# Antibody Fv design against a Catellatospora CBM2 domain-containing protein

Target, a CBM2 domain-containing protein from Catellatospora (possibly one domain of it): MRRTIAAAVTLLAVALPAPASAEPAVTCVYTFTAYPNGFTATIDIRNQGPRLDSWSLRWTVPDGTQLGNAWAARMTQPTPLELTAVNQPWNGTVASGGRISFGWTAVAPTATTPTDITVNGTRC

Starting Fv, with heavy (HC) and light (LC) chains each numbered sequentially: VH: EVQLLESGGGLVQPGGSLRLSCAASGLTFDDFIMTWVRQAPGKGLEWVSGILWNGGNTYYADSVKGRFTISRDNSKNTLYLQMNSLRAEDTAVYYCAKFGQGPTERDYWGQGTLVTVSS VL: DIQMTQSPSSLSASVGDRVTITCRSSQGIDLFLAWYQQKPEKAPQSLIYATSILASGVPSRFSGSGSGTDFTLTISNLQPEDFATYYCQQYIFVPYTFGGGTKVEIK

Computed backbone of the complex, before any changes:
């Protein structure tokens, strides 16, 4: 005597995030416009990780680059080949899912996109 | 209240030297760019020199390059312009200025100091 | 150097008028243009930066526009305190050059 018991159990599968393909928690979008004697540039910092309470960036620039004006960041050129940017007192907090931008001008013979931008010591 | 006060102007012979000072109060030097701008009598404004925040970078108009030196002393909240090899064409009122960059930052200008270069 | 050509060099106007001052750069400067007002025997005061952003405390009758190489300062409803000399300045690249100025005089 065969008893067929059909029990329909609907299980909602919880999709785990795909490992090894996760994007970095902080990403940077670099945009520039070239002019005969220099360039303007912006960095858009996008935070998909925990809240940032401050941000400090560093990247390299081609030889002959001289930092000019900057806005929304305190920028320096500690060596001829390096730029740094740190938050202003009023814009250091970047919520999870949030973003912030800053920009600058520079006199330079060439304009290139850096490949080594770090935010708080981590490549973005 | 933010105040910028220039000093050190006066009458000097061609080839002489002066050092201008700009005393700042009511603000910190560490958050802005400082500049010297001059205006010859009856003439327009001419940007002379600038110094970047914390970078140590300095910039000069071609008309003064090699003769003028801009510097800062953050412990004294003071901007300097060392002017050497002065020429009659350097006769002007010299302003120090702090240029703002954000929507809530304004520029501040000193009242100026007169430099007269004449025999 | 970036040349800044300002026009007219002077104009006469009456209280209540709308006046327009132009500034042209010898190369693209994006939006890196400032306007200053200078009254006789006074230091200049910032009016506008980034082409169109009013400096703190500047009345809304002042406006700026343009991009690239062609820029305009407009004063609507001219007031007695607006009779002054106006300068544009580019601040994209050193040297940060000024225009030659526009003197606005009472008619």
């Amino acid at each position: 005597m065969r008893r067929t018991i059909a029990a329909a159990v609907t299980l909602l599968a919880v999709a785990l995030p795909a490992p090894a393909s996760a994007e970095p928690a902080v990403t940077c979008v670099y945009t520039f416009t070239a002019y005969p004697n220099g360039f303007t540039a912006t960095i858009d910092i996008r935070n998909q990780g925990p809240r940032l309470d401050s941000w400090s960036l560093r990247w390299t620039v081609p030889d002959g680059t001289q930092l000019g004006n900057a806005w929304a960041a305190r920028m320096t050129q500690p060596t001829p080949l390096e730029l740094t940017a740190v938050n202003q007192p009023w814009n250091g907090t970047v919520a999870s899912g949030g973003r912030i931008s800053f920009g600058w001008t520079a006199v330079a013979p060439t304009a290139t996109t850096p490949t080594d931008i770090t935010v708080n010591g981590t490549r973005c | 209240e933010v105040q910028l006060l220039e000093s050190g102007g006066g009458l000097v012979q061609p080839g002489g030297s002066l050092r201008l000072s700009c005393a700042a109060s009511g603000l910190t030097f560490d958050d802005f760019i400082m500049t010297w701008v001059r205006q010859a009598p009856g003439k327009g404004l001419e940007w002379v020199s600038g110094i970047l925040w914390n970078g140590g970078n300095t910039y000069y108009a071609d008309s003064v390059k090699g003769r003028f030196t801009i510097s800062r002393d953050n412990s004294k909240n003071t901007l300097y312009l060392q002017m050497n090899s002065l020429r009659a064409e350097d006769t002007a009122v010299y302003y120090c200025a702090k240029f703002g960059q954000g929507p809530t930052e304004r520029d501040y200008w000193g009242q100026g100091t007169l430099v007269t270069v004449s025999s | 150097d970036i040349q800044m050509t300002q026009s007219p060099s002077s104009l006469s106007a009456s209280v209540g008028d709308r006046v327009t001052i132009t500034c042209r750069s010898s190369q693209g400067i994006d939006l890196f243009l400032a306007w200053y007002q200078q009254k006789p025997e006074k230091a200049p005061q910032s009016l506008i930066y980034a082409t169109s952003i009013l400096a703190s405390g500047v009345p809304s009758r002042f406006s700026g526009s343009g991009s690239g190489t062609d820029f305009t300062l407009t004063i609507s409803n001219l007031q007695p305190e607006d009779f002054a000399t106006y300068y544009c300045q580019q601040y994209i690249f050193v040297p940060y050059t000024f225009g030659g100025g526009t003197k606005v005089e009472i008619k």

All structures and binding effects described here are computed predictions rather than measurements.

## HC F32Y and HC Q101E

In the starting design, the first reference, HC Phe32 has no steady target contact, while HC Gln101 hydrogen-bonds to target Asn69 and packs against Trp71. The mutant ranks better and becomes the reference.

HC Tyr32 also lacks a steady contact, and HC Glu101 only grazes target Gln88, so the contacts do not explain the gain.

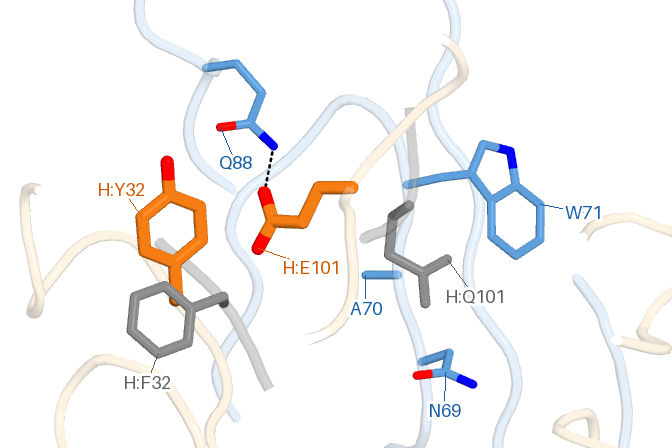
HC Q101E and HC F32Y, with old side chains in gray, new ones in orange, and target Asn69, Trp71 and Gln88 in blue. Throughout, dashed lines are the polar contacts of just the one model drawn; the text goes by what most predictions agree on, which may be fewer bonds.

## HC L52N and HC N54D

In CDR-H2, HC Leu52 lightly touches target Leu67, Met75 and Thr76, and HC Asn54 brushes Thr76. The mutant ranks about level, and neither swap is kept.

Both new side chains remain marginal contacts. HC Trp53 shifts its packing from target Thr76 to Met75 and HC Asn57 settles against target Gln77, apparently for no net benefit.

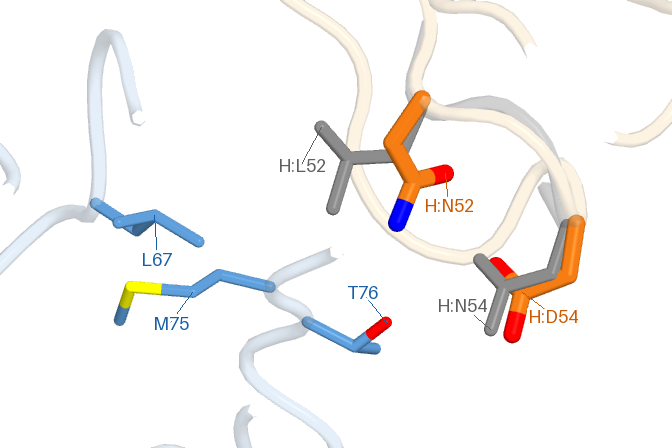
HC L52N and HC N54D beside target Leu67, Met75 and Thr76.

## HC D31Y and HC L52N

HC L52N returns, now with a swap at HC Asp31 in CDR-H1, which forms a salt bridge with target Arg74. This pair comes out ahead in the prediction and is carried forward.

HC Tyr31 rests on target Pro89. HC Asn52 hydrogen-bonds to target Thr76 and the Met75 backbone, and HC Asn54 also bonds to Thr76. Ring packing and this polar network plausibly outweigh the lost salt bridge, though neither swap can take sole credit.

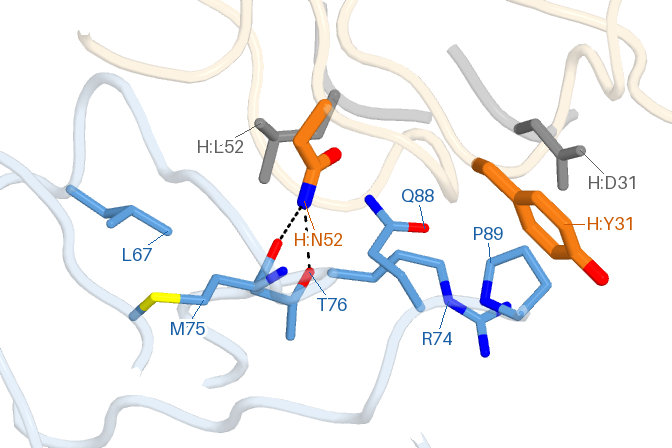
HC D31Y and HC L52N with target Arg74, Met75, Thr76 and Pro89.

## HC I33E and LC D30T

HC Ile33 grazes target Asn69 and Ala70, and LC Asp30 in CDR-L1 just reaches target Tyr35. Predicted binding is weaker, so the reference stands.

HC Glu33 keeps the same faint contacts and LC Thr30 packs against target Tyr35, but HC Tyr59 leaves target Gln66. An unpaired charge at HC position 33 may be costly, although its effect is not isolated.

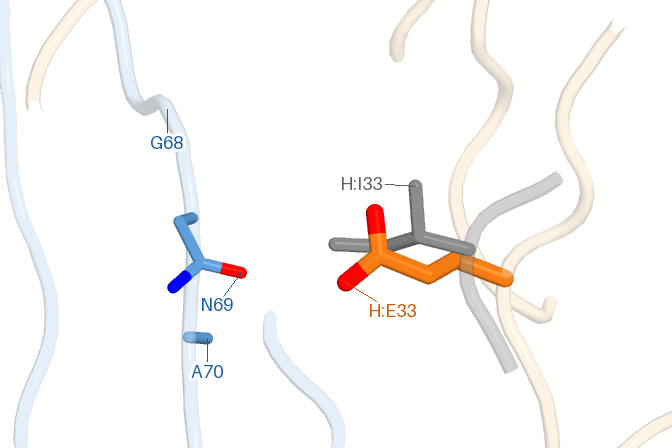
HC I33E near target Gly68, Asn69 and Ala70.

## HC G100T and LC F93T

HC Gly100 in CDR-H3 makes no stable contact, whereas LC Phe93 in CDR-L3 lies across target Tyr35, Gly38, Phe39, Thr105, Ala106 and Val107. The mutant ranks far worse and is dropped.

It cannot be placed reliably on the target, so its contacts are unknown. Losing the ring from a largely nonpolar patch is a likely cause, but HC Thr100 could contribute.

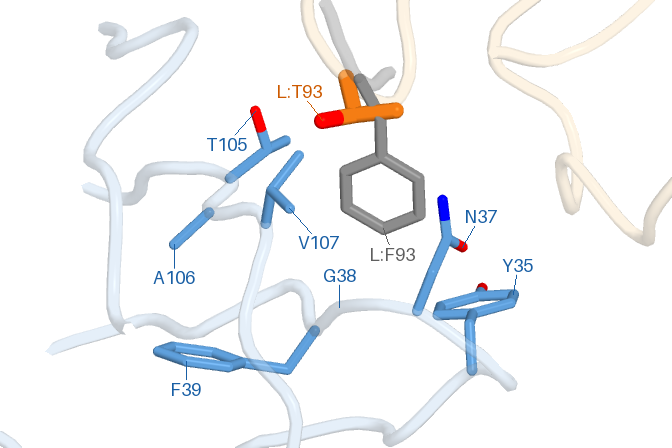
LC F93T, overlaid on the reference pose, with target Tyr35, Phe39, Thr105 and Val107.

## LC I92V

LC Ile92 packs against target Tyr35 and Thr40, and its backbone hydrogen-bonds to target Thr105. With valine, predicted binding is much weaker, and isoleucine stays.

The backbone bond survives, but the side-chain packing disappears. Also lost are LC Phe93's contact with target Thr105 and the hydrogen bonds from LC Gln27 to target Asn37 and HC Asn54 to target Thr76. Isoleucine's extra carbon seems to help seat the wider interface.

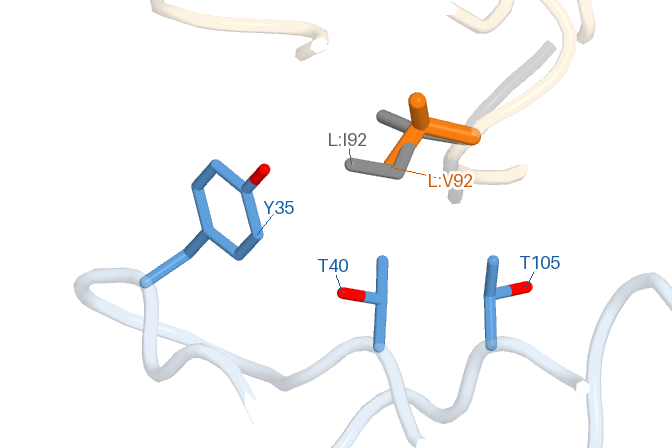
LC I92V with target Tyr35, Thr40 and Thr105.

## LC T51A

LC Thr51 in CDR-L2 has no lasting contact with the target. The ranking is essentially unchanged, and the reference keeps threonine.

Alanine makes no steady contact either, which probably explains the tolerance. The bond from HC Asn54 to target Thr76 drops out without an evident penalty.

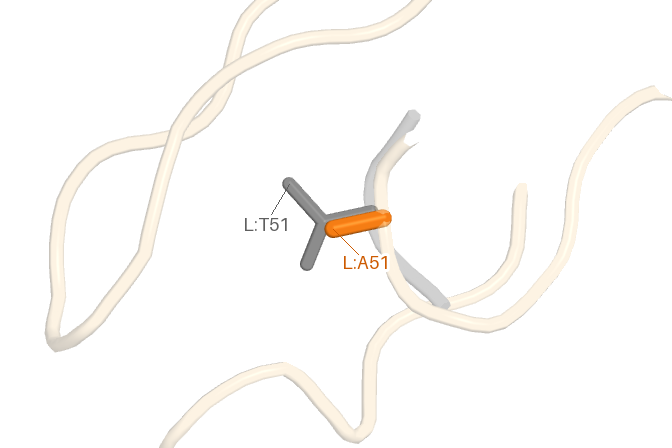
LC T51A, with no target residue near enough to draw.

## HC E101D and LC D30I

In the current reference, HC Glu101 hydrogen-bonds to target Gln88, and LC Asp30 skims target Tyr35. The mutant comes out far behind in the prediction and is set aside.

HC Asp101 retains the bond, and LC Ile30 packs against target Tyr35 and Thr40, while LC Phe93 loses target Val107. The new isoleucine may disturb how CDR-L3 sits on this patch, but the shorter acid could also be responsible.

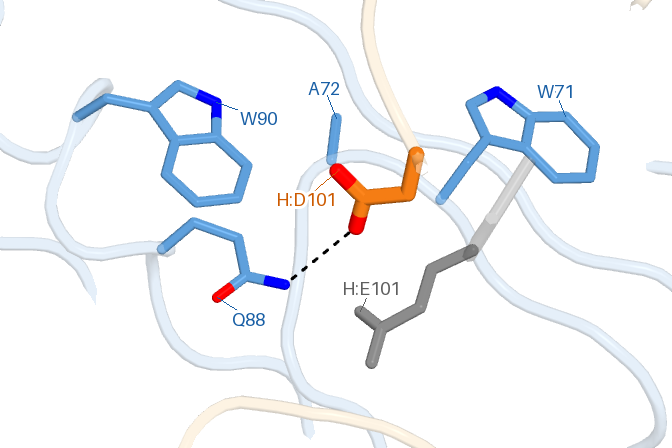
HC E101D, with the reference overlaid on the mutant's pose, near target Trp71, Gln88 and Trp90.

## HC E101W and LC F32Y

These swaps replace HC Glu101, the partner of target Gln88, and LC Phe32, which lies against target Thr40, Trp71 and Thr105. The pair ranks worse, leaving the reference in place.

LC Tyr32 preserves those contacts, while HC Trp101 trades the hydrogen bond for packing on target Asn69. That trade may be unfavorable, or the added tyrosine hydroxyl may fit poorly.

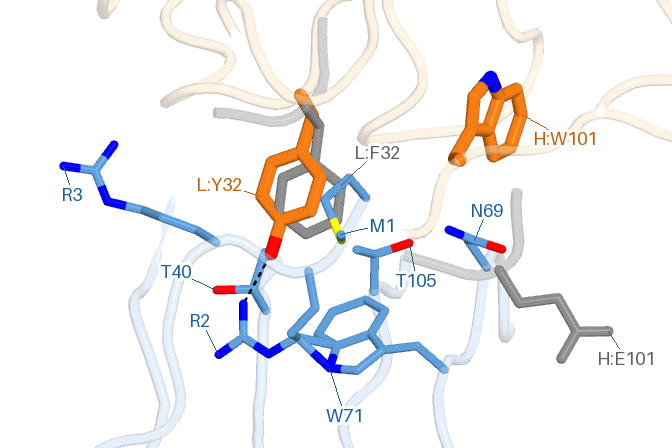
LC F32Y and HC E101W with target Thr40, Asn69, Trp71 and Thr105.

## LC F93N

LC Phe93, which covers the patch around target Tyr35, Phe39 and Val107, now changes alone. Predicted binding is far weaker, so phenylalanine is retained.

LC Asn93 packs only against target Val107. As with threonine earlier, a small polar side chain appears unable to replace the ring's broad nonpolar surface.

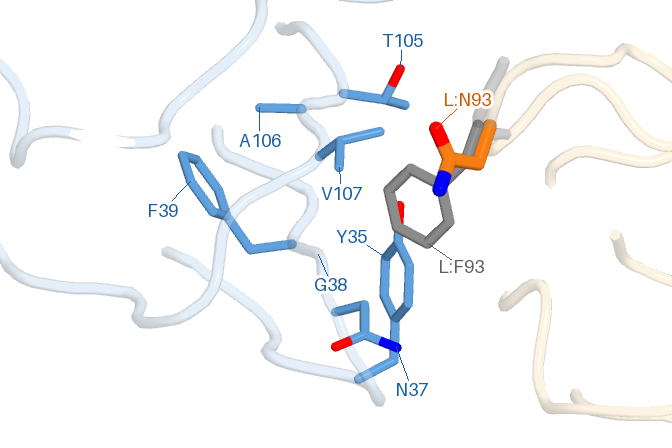
LC F93N with target Tyr35, Phe39, Thr105 and Val107.

## HC G100A

HC Gly100, without a steady contact of its own, gains a methyl group. The mutant comes out ahead in the prediction and takes over as the reference.

The HC Ala100 backbone hydrogen-bonds to target Asn69, and HC Ile33 now packs against that residue. Alanine may restrain the loop in a useful shape. The earlier threonine came with LC F93T, so tolerance for larger residues here remains unclear.

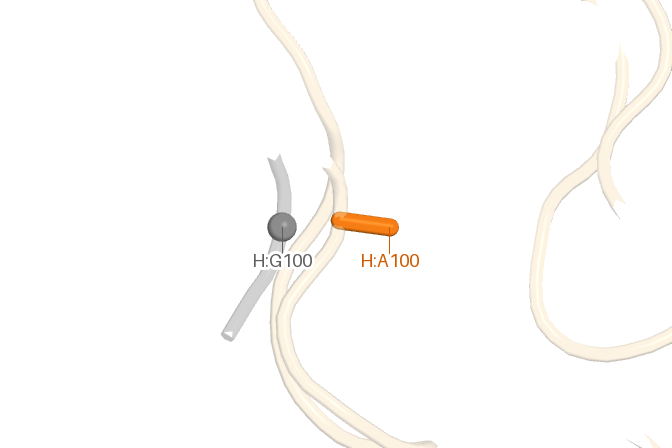
HC G100A, with no target residue within drawing range.

## HC I33M

HC Ile33, resting on target Asn69, becomes the longer, unbranched methionine. Predicted binding is stronger, and the swap joins the reference.

HC Met33 only brushes target Gly68, while LC Tyr91 gains packing on target Asn69. A flexible, uncharged side chain may let its neighbors settle; its own contacts do not explain the improvement.

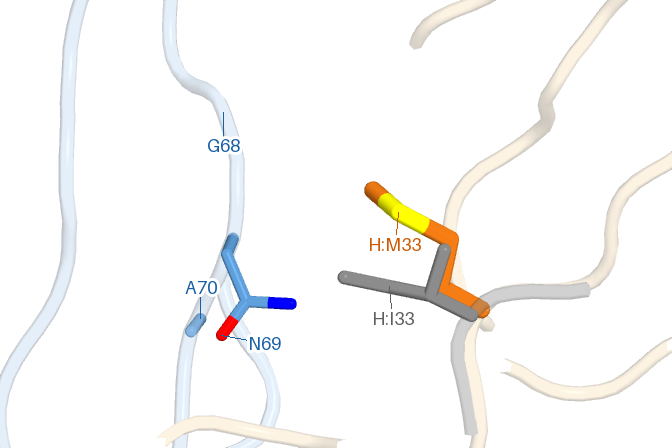
HC I33M near target Gly68, Asn69 and Ala70.

## HC P103W and LC Y91R

HC Pro103 in CDR-H3 sits against target Trp71, and LC Tyr91 against target Asn69. The mutant falls behind in the prediction and is not kept.

Neither new side chain holds a steady contact. HC Gly102 loses its backbone bond to target Asn69, and LC Ile92 its packing on target Thr105. Either proline's rigidity or tyrosine's flat ring may be needed to organize this region.

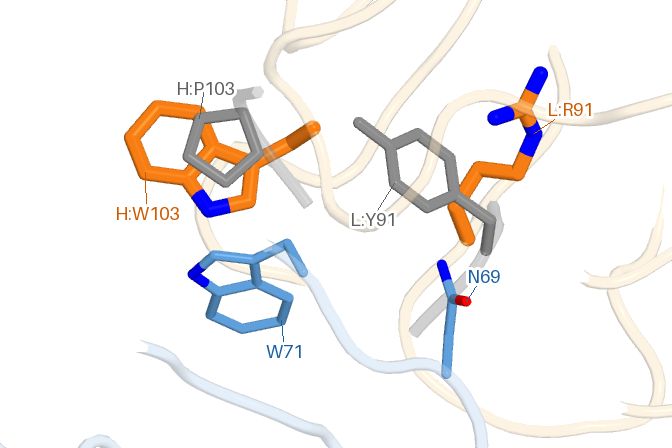
HC P103W and LC Y91R with target Asn69 and Trp71.

## HC N57I and LC F32I

HC Asn57 packs against target Gln77 and bonds to its backbone, while LC Phe32 covers target Thr40, Trp71 and Thr105. This mutant ranks far worse, and the reference holds.

HC Ile57 packs against target Leu67 instead, and HC Asn52 and HC Trp53 lose hydrogen bonds to the target. LC Ile32 leaves target Trp71 and only grazes the threonines. Both the disrupted polar network and the missing ring are plausible causes.

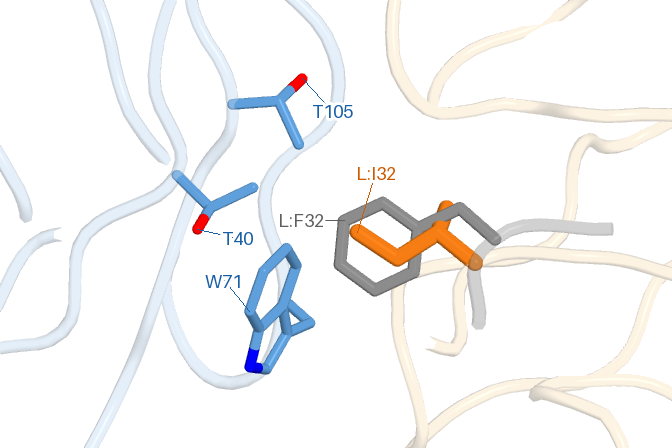
LC F32I with target Thr40, Trp71 and Thr105.

## The final design

The best design is the reference reached with HC I33M. It carries HC D31Y, F32Y, I33M, L52N, G100A and Q101E, with the LC unchanged. It ranks far better than the start, and its interface is predicted with confidence.

Final sequence: VH: EVQLLESGGGLVQPGGSLRLSCAASGLTFDYYMMTWVRQAPGKGLEWVSGINWNGGNTYYADSVKGRFTISRDNSKNTLYLQMNSLRAEDTAVYYCAKFAEGPTERDYWGQGTLVTVSS VL: DIQMTQSPSSLSASVGDRVTITCRSSQGIDLFLAWYQQKPEKAPQSLIYATSILASGVPSRFSGSGSGTDFTLTISNLQPEDFATYYCQQYIFVPYTFGGGTKVEIK

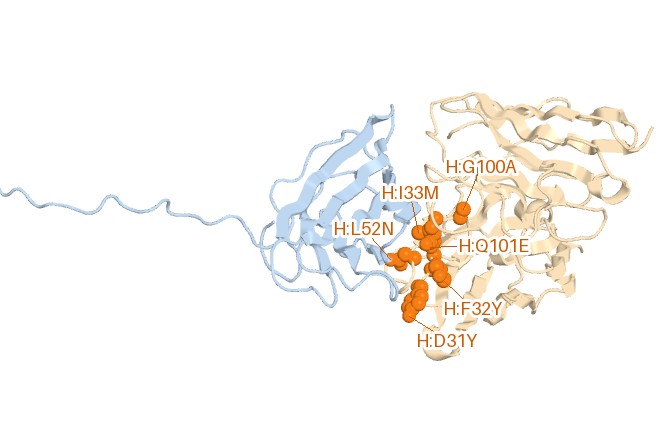
The final complex, with the target in pale blue, the binder in pale orange and the changed side chains as orange spheres.

## What this target wants from a binder

The predictions most clearly favor large nonpolar side chains in CDR-L3: LC Ile92 against target Tyr35 and Thr40, and LC Phe93 across the patch around target Phe39 and Val107. A smaller replacement at either position sharply weakens predicted binding on its own.

Around target Trp71, the favored design places the rings of LC Phe32 and HC Pro103, though both are tested only in paired swaps. Target Asn69 takes backbone hydrogen bonds from HC Ala100 and HC Gly102, plus packing from LC Tyr91. Single swaps support small HC Ala100 and flexible, uncharged HC Met33.

Along target Met75 to Gln77, the predictions favor hydrogen-bonding partners: HC Asn52, Trp53, Asn54 and Asn57. Aromatic CDR-H1 residues complete the modelled interface, with HC Tyr31 on target Arg74 and Pro89, and HC Tyr32 on target Trp90.

On the less certain evidence of paired swaps, the predictions disfavor an acid at HC position 33, isoleucine at HC position 57, arginine at LC position 91, and the tested replacements of HC Glu101 and LC Asp30. New packing that comes at the expense of the CDR-L3 contacts or the CDR-H2 hydrogen bonds is not expected to pay off.